The target is a J domain-containing protein from Blastocystis, possibly shown here as one domain of the full protein.

Target sequence: MDDYYAILGVQRSDNVDTIKKAYRKLALTCHPDKGYSTEKFQLVNKAWDVLSDPVKRANYDKQYFADVDVVAQEIFPFSEFDYRSDDACYTHYCRCGGKFEIYEEEVAEKIEYVQCSECSLVCQIVYSS

Starting binder sequence: NLRMMRIMKMFKVLMKFLKFREKMKRLIKKNGGEKAEKLAYIYKEVKKLAFKRLKKMYKKINQ

Predicted complex (target, then binder):
């Protein structure tokens, strides 16, 4: 699966206006009449076609970034964690039946990524500021 | 007995991290660019926490 953000020289976080500017620049320089391959020009146009439409972009992001999103699939605000005084730690249930655990000293360090105690899932903890 | 329980707990944490490490190595190799960078960052952060916890558990074995 092609990396449309790399093809246009933009980032996943860029808004559509930024992406449009990058596409326009490439379309002017990648046109077949200027010696660029038809294949490369077609890739540039395909990338723009997908990333310019909110629905197509959302589906592409879901599919292309699946491996990243699977690893850090759960995002929990710290407020959802339950404090357990016996262990001096904060816990949140994992969908596997295990728990995400973070100790008080780790919260003080603002630790962002915690692996489940039982499975390989990782959650991202969001601290409010 | 308490010591042995602590050793087995530490081993469980280590083995689980090693399984995660192998998964992350495959995913980082499979992906490139910005995806690989994000995966590597997550790996680094999880590794840092796991090793910090393992150090703490090791100290408790001798208490």
């Amino acid at each position: 699966m092609d990396d449309y953000y790399a093809i246009l020289g933009v980032q996943r976080s860029d808004n559509v206006d930024t992406i449009k500017k990058a596409y326009r620049k490439l379309a002017l320089t990648c046109h077949p009449d200027k010696g660029y391959s038809t294949e490369k020009f077609q890739l540039v146009n395909k990338a723009w076609d997908v990333l310019s439409d909110p629905v197509k972009r959302a589906n592409y992001d879901k599919q292309y970034f699946a491996d990243v999103d699977v690893v850090a699939q759960e995002i929990f605000p710290f407020s959802e964690f339950d404090y357990r005084s016996d262990d001096a730690c904060y816990t949140h249930y994992c969908r596997c039946g295990g728990k995400f655990e973070i100790y008080e000293e780790e919260v003080a360090e603002k630790i962002e990524y915690v692996q489940c105690s039982e499975c390989s899932l990782v959650c991202q903890i969001v601290y409010s500021s | 007995n308490l010591r042995m329980m602590r050793i087995m707990k530490m081993f469980k944490v280590l083995m689980k991290f090693l399984k995660f490490r192998e998964k992350m190595k495959r995913l980082i190799k499979k992906n490139g660019g910005e995806k690989a960078e994000k995966l590597a960052y997550i790996y680094k952060e999880v590794k840092k926490l796991a090793f910090k916890r393992l150090k703490k558990m090791y100290k408790k074995i001798n208490q």

Nothing here was tested at the bench: the structures are computed, and every effect on binding is a model's prediction.

## Step 1: positions 23, 31 and 52

Would lysine 23 to tyrosine, asparagine 31 to tyrosine and lysine 52 to arginine together be a gain or a loss for binding to the target? A gain, the model predicts, and a clear one, so all three enter the baseline. On the binder's first helix, Lys23 only grazes the target, while Tyr23 lies against the target's Val71. In the loop, Asn31 gives up a hydrogen bond to Asp67, and Tyr31 finds no lasting partner. On the second helix, Lys52 pairs with Glu109; Arg52 pairs with Glu106 as well. Arginine suits this acidic patch, but the three substitutions can't be credited separately.

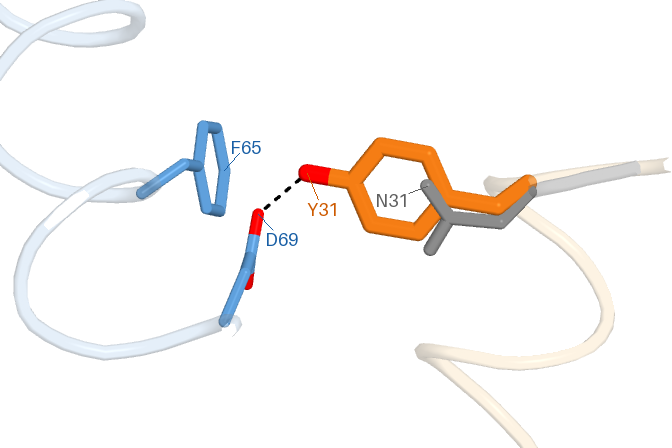
Asparagine 31 to tyrosine, with the target's Phe65 and Asp69; the old side chain is gray, the new one orange and the target's residues blue. The close-ups each come from a single predicted structure, whose polar contacts are dashed; the text counts only contacts that most of the models share.

## Step 2: positions 27, 45 and 53

Describe how the variant with leucine 27 to phenylalanine, glutamate 45 to isoleucine and arginine 53 to glutamate binds the target compared with the baseline. It is predicted to bind far more weakly, and the baseline stands. The model finds no pose it trusts, so there are no new contacts to read. In the baseline, Arg53 forms a salt bridge with the target's Glu106. A glutamate there would probably repel it, though the other two substitutions may share the blame.

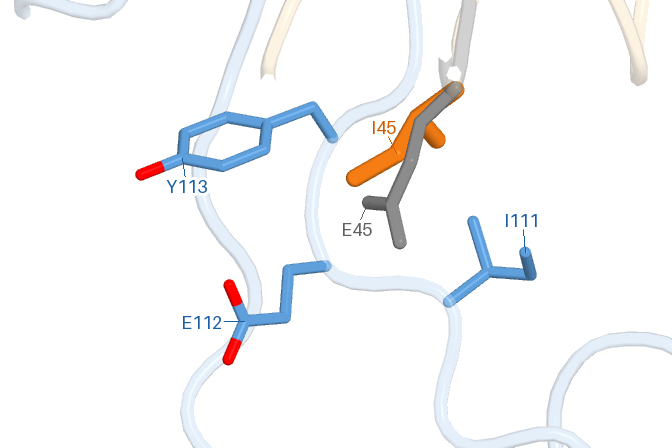
Glutamate 45 to isoleucine, with the target's Ile111, Glu112 and Tyr113.

## Step 3: positions 20, 42 and 49

Tell me if phenylalanine 20 to valine, isoleucine 42 to methionine and leucine 49 to arginine, made together, compromise binding. Yes, severely, according to the prediction, and none is kept. Again the model settles on no reliable pose. In the baseline, all three are greasy contacts: Phe20 against the target's Gln115 and Val122, Ile42 against Tyr113, and Leu49 against Glu106, Ile111 and Val114. Disturbing several at once may be too much, but which matters most stays open.

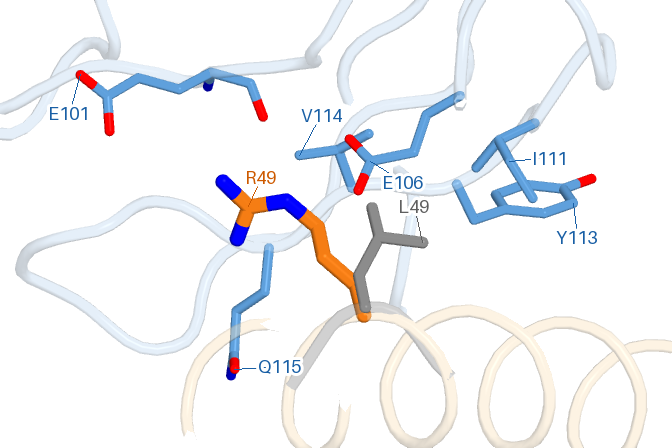
Leucine 49 to arginine, with the target's Glu101, Glu106, Ile111, Tyr113, Val114 and Gln115.

## Step 4: position 38

What happens to binding of the target when the binder carries lysine 38 to proline? Binding probably deteriorates badly, and the baseline is unchanged. Lys38, on the second helix, makes only slight contact with the target's Tyr113, so little is lost at that spot. The likelier problem is the backbone: proline disrupts helices. Farther along the same helix, Glu45 loses its contacts with the target's Ile111 and Glu112.

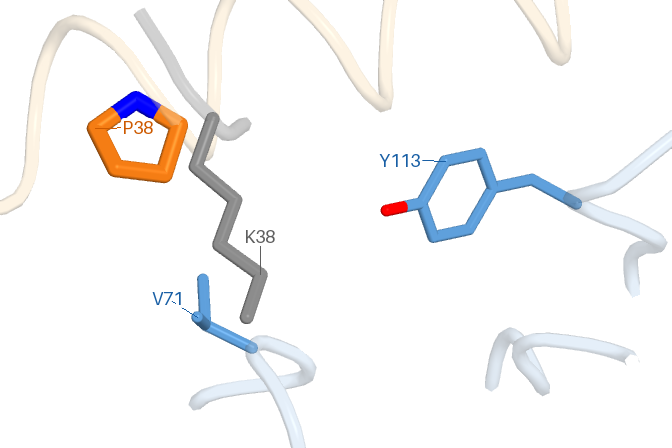
Lysine 38 to proline, with the target's Val71 and Tyr113.

## Step 5: position 41

Would tyrosine 41 to histidine be a gain or a loss for binding to the target? Neither one: the prediction is about level, and the baseline keeps its tyrosine. Tyr41 sits on the second helix against the target's Tyr113, and His41 rests against the same residue. Both side chains are aromatic, which may be why one can stand in for the other.

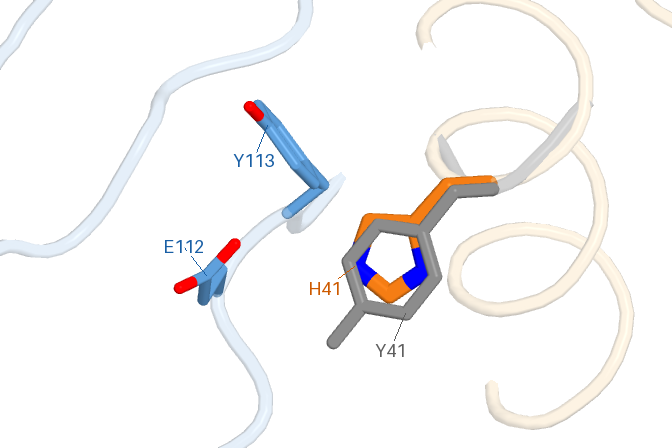
Tyrosine 41 to histidine, with the target's Glu112 and Tyr113.

## Step 6: position 20

Describe how the phenylalanine 20 to alanine variant binds the target compared with the baseline. It is expected to bind more weakly, so phenylalanine stays. On the first helix, Phe20 covers the target's Gln115 and Val122. Ala20 makes only faint contact with Gln115 and Ser120, and nearby Lys16 loses its hydrogen bond to Gln115. Alanine is probably too small to fill the space.

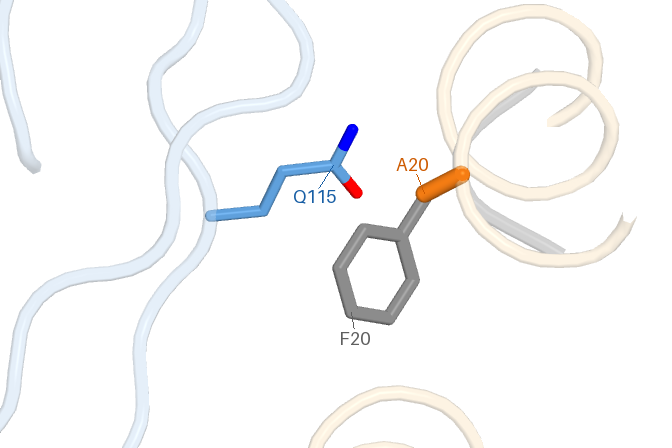
Phenylalanine 20 to alanine, with the target's Gln115.

## Step 7: position 42

Tell me if isoleucine 42 to threonine compromises binding. Yes, the model expects weaker binding, and the baseline is kept. Ile42, on the second helix, lies against the target's Tyr113. Thr42 instead hydrogen-bonds to Gln73 and touches Val122, while the whole pose shifts. The new hydrogen bond does not seem to repay the loss of a larger, greasier side chain beside Tyr113.

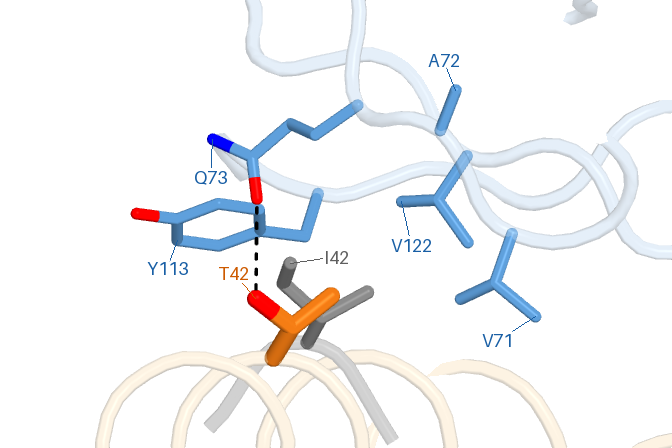
Isoleucine 42 to threonine, with the target's Val71, Ala72, Gln73, Tyr113 and Val122.

## Step 8: positions 20, 30 and 42

What happens to binding of the target when the binder carries phenylalanine 20 to methionine, lysine 30 to arginine and isoleucine 42 to valine? Binding probably deteriorates, and none of them is carried forward. Arg30, at the end of the first helix, gains a salt bridge with the target's Asp3 and a hydrogen bond to Tyr64, where Lys30 had no steady partner. Met20 keeps Gln115 but trades Val122 for Ser120; Val42 stays on Tyr113. The pose also moves. Evidently the new contacts don't offset the rest, but this step can't say which substitution costs most.

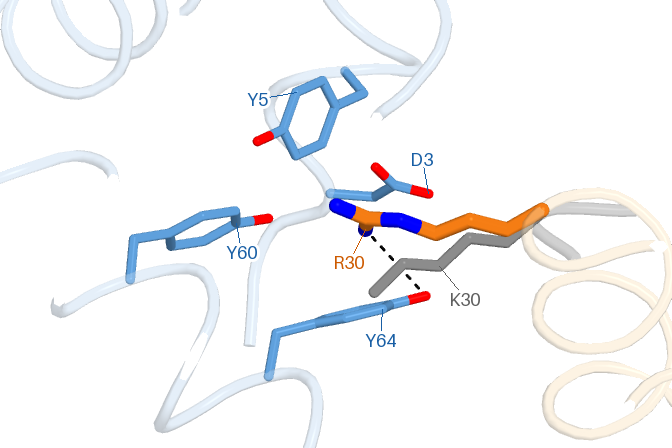
Lysine 30 to arginine, with the target's Asp3, Tyr5, Tyr60 and Tyr64.

## Step 9: position 30

Would lysine 30 to methionine be a gain or a loss for binding to the target? A loss, by the model's estimate, so lysine remains. This is puzzling locally: Lys30 has no steady contact, whereas Met30 settles against the target's Tyr64 and Phe65. But the pose shifts, and Glu45, on the other helix, loses its hold on Ile111 and the backbone of Glu112. The contacts show that cost without explaining why it arises.

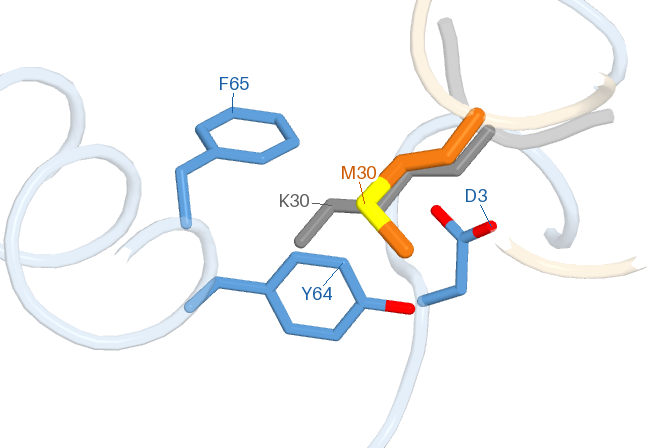
Lysine 30 to methionine, with the target's Asp3, Tyr64 and Phe65.

## Step 10: position 42

Describe how the isoleucine 42 to valine variant binds the target compared with the baseline. It is predicted to bind more weakly, and isoleucine is retained. Val42 still meets the target's Tyr113, but it is smaller, and probably fills the space less well. Here the substitution stands alone, so it may account for part of the loss in step 8.

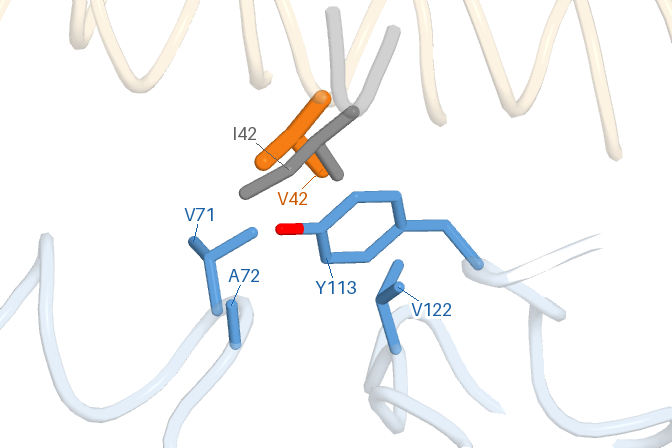
Isoleucine 42 to valine, with the target's Val71, Ala72, Tyr113 and Val122.

## Step 11: position 27

Tell me if leucine 27 to tyrosine compromises binding. Yes, the prediction is for weaker binding, and leucine stays in the baseline. Leu27, on the first helix, only brushes the target's Val71, while Tyr27 lies against both Val70 and Val71. Glu45 again loses its contacts with Ile111 and Glu112. The local contacts look better, so they don't explain the result.

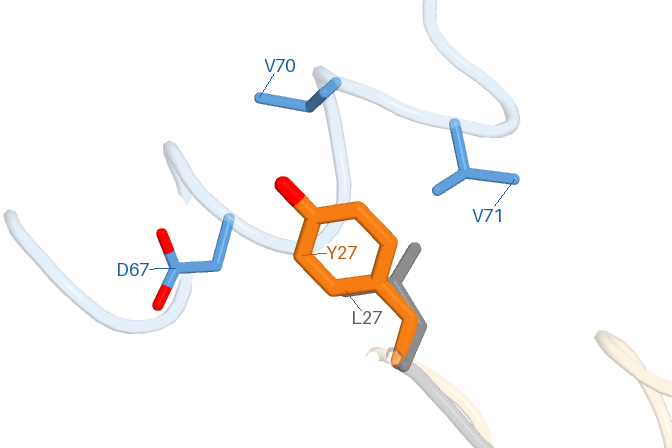
Leucine 27 to tyrosine, with the target's Asp67, Val70 and Val71.

## Step 12: positions 45, 52 and 56

What happens to binding of the target when the binder carries glutamate 45 to methionine, arginine 52 to lysine and lysine 56 to threonine? Binding probably deteriorates, and the baseline holds. Met45 keeps the target's Tyr113 but loses Ile111 and the hydrogen bonds to the backbone of Glu112 and Tyr113. Lys52 keeps Glu109 but drops Glu106, and Thr56 loses the salt bridge to Glu105. Less positive charge facing an acidic patch is a plausible cause, though Met45 can't be ruled out.

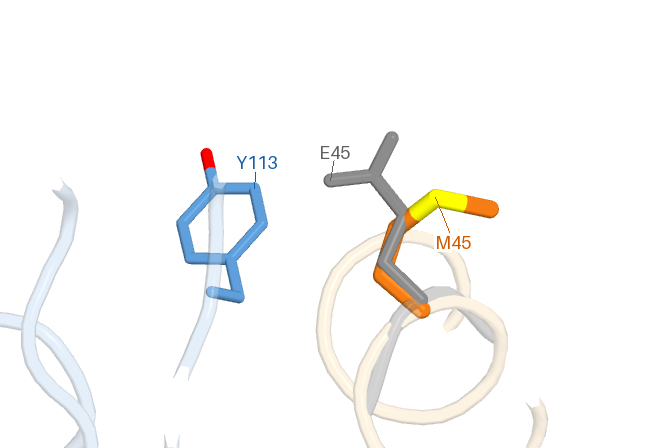
Glutamate 45 to methionine, with the target's Tyr113.

## Step 13: position 49

Would leucine 49 to isoleucine be a gain or a loss for binding to the target? Neither one; the model puts the two about level, and leucine remains. Ile49, on the second helix, keeps the target's Glu106 and Val114 but lets go of Ile111. The side chains are equally greasy and alike in size, which probably explains the tie.

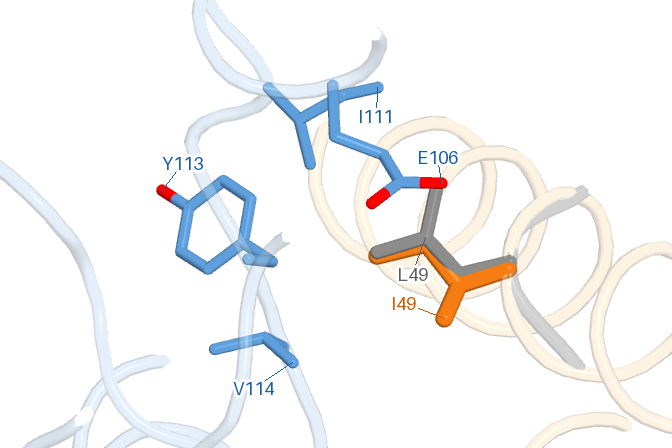
Leucine 49 to isoleucine, with the target's Glu106, Ile111, Tyr113 and Val114.

## Step 14: positions 38, 46 and 56

Describe how the variant with lysine 38 to methionine, valine 46 to tyrosine and lysine 56 to phenylalanine binds the target compared with the baseline. It is predicted to bind much more weakly, and nothing is kept. No trustworthy pose emerges. In the baseline, Val46 nestles against the target's Tyr113, Gln115 and Val122, and Lys56 pairs with Glu105. A bulky tyrosine may not fit at 46, but the lost charge at 56 could matter too.

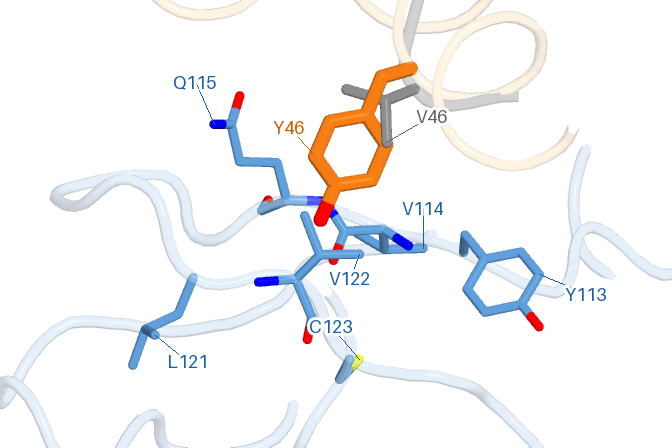
Valine 46 to tyrosine, with the target's Tyr113, Val114, Gln115, Leu121, Val122 and Cys123.

## Step 15: position 45

Tell me if glutamate 45 to glutamine compromises binding. It doesn't; the model expects a clear strengthening, and glutamine joins the baseline. Gln45 keeps everything Glu45 had: contact with the target's Ile111 and Tyr113, and hydrogen bonds to the backbone of Glu112 and Tyr113. What goes is the negative charge close to Glu112, and relief from that repulsion is the likely reason. Elsewhere, Glu34 now pairs with the target's Arg12.

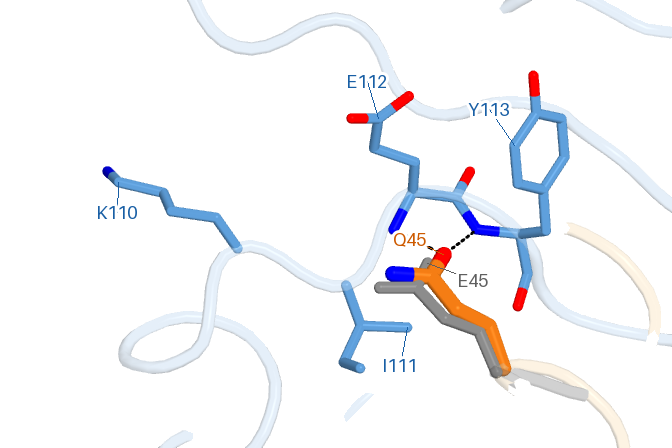
Glutamate 45 to glutamine, with the target's Lys110, Ile111, Glu112 and Tyr113.

## Step 16: position 33

What happens to binding of the target when the binder carries glycine 33 to glutamate? Binding probably deteriorates, so glycine stays. Gly33 sits in the loop between the helices and barely meets the target's Asp3; Glu33 reaches no steady partner. Glu34 next door loses its salt bridge with Arg12. Glycine's flexibility may suit this loop better.

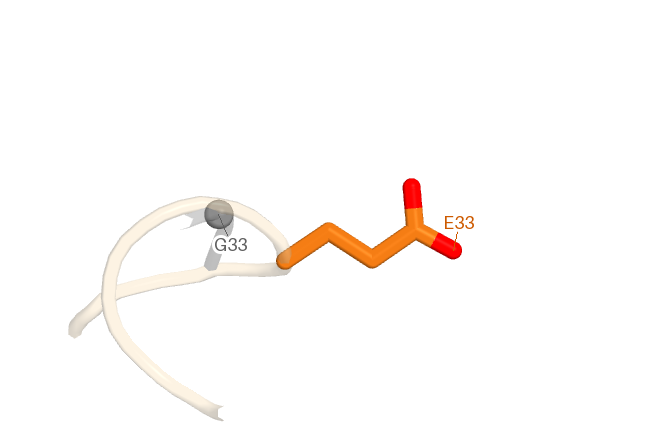
Glycine 33 to glutamate, with no target residue close enough to be drawn.

## Step 17: positions 31, 35 and 52

Would tyrosine 31 to phenylalanine, lysine 35 to methionine and arginine 52 to lysine be a gain or a loss for binding to the target? A loss, the model predicts, and the baseline is unchanged. Phe31 gives up the hydrogen bond Tyr31 now makes to the target's Asp67. Met35 loses a salt bridge with Asp67 and a hydrogen bond to the backbone of Tyr64. Lys52 holds only Glu109, where Arg52 also reaches Glu105 and Glu106. Lost polar and charged contacts probably outweigh Phe31's new greasy ones, but the shares are unknown.

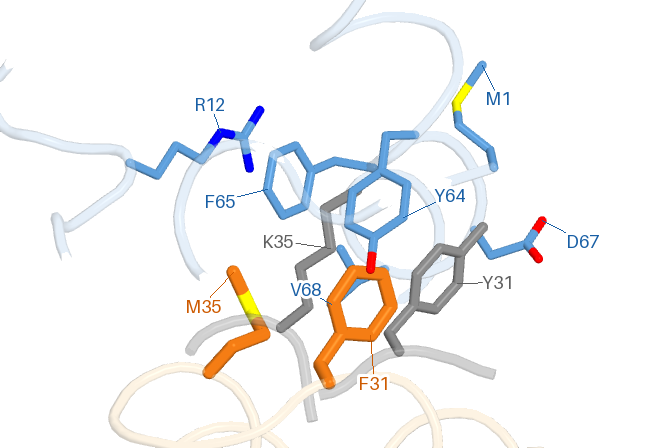
Tyrosine 31 to phenylalanine and lysine 35 to methionine, with the target's Met1, Arg12, Tyr64, Phe65, Asp67 and Val68.

## Step 18: positions 32, 48 and 49

Describe how the variant with glycine 32 to glutamate, lysine 48 to arginine and leucine 49 to arginine binds the target compared with the baseline. It is expected to bind far more weakly, and none is adopted. Arg48 keeps the salt bridge with the target's Glu109. Arg49 gains salt bridges with Glu101 and Glu106 but leaves Ile111 and Val114. Charge may be a poor substitute for greasy contact there, though Glu32 in the loop may also contribute.

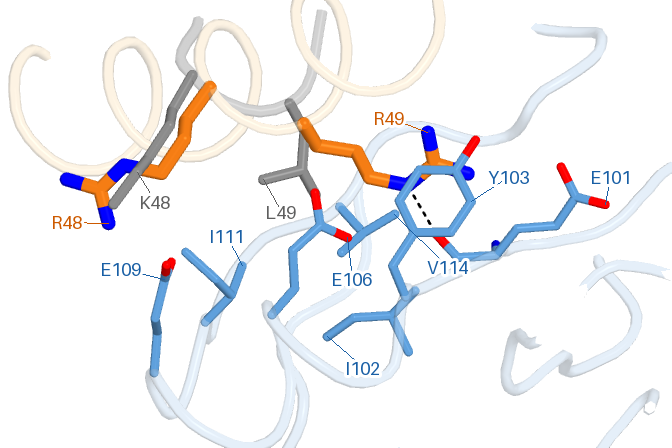
Leucine 49 to arginine and lysine 48 to arginine, with the target's Glu101, Ile102, Tyr103, Glu106, Glu109, Ile111 and Val114.

## The best design

The overall best is the baseline from step 15: the starting binder with Tyr23, Tyr31, Gln45 and Arg52. It is predicted to bind far better than the start.

Final binder sequence: NLRMMRIMKMFKVLMKFLKFREYMKRLIKKYGGEKAEKLAYIYKQVKKLAFRRLKKMYKKINQ

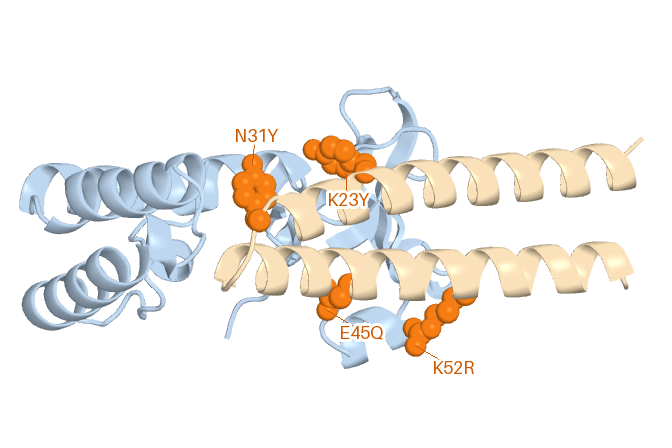
The whole final complex, with the target pale blue, the binder pale orange and the side chains that differ from the start as orange spheres.

## What this target wants from a binder

The predictions favor a greasy stripe facing the target's Tyr113, Val114 and Val122. Position 42 wants isoleucine, since valine and threonine each fall short alone. Position 20 wants something larger than alanine, and phenylalanine is the best seen. Position 49 takes leucine or isoleucine; arginine appears there only in groups that fail badly. Valine 46 is worth keeping, though its one replacement came in company. Position 41 accepts tyrosine or histidine.

Beside the stripe, the target's Glu105, Glu106 and Glu109 call for positive charge at 48, 52, 53 and 56. Arginine looks preferable to lysine at 52, although that was never tested alone. Position 45, near Glu112, wants a neutral polar side chain: glutamine beats glutamate. At the other end, Tyr31 and Lys35 both engage Asp67 and seem worth keeping, with less certainty.

Avoid proline at 38 and glutamate at 33. Be wary, too, of judging by local contacts alone: at 27 and 30, single substitutions gain contacts and are still predicted to bind less well.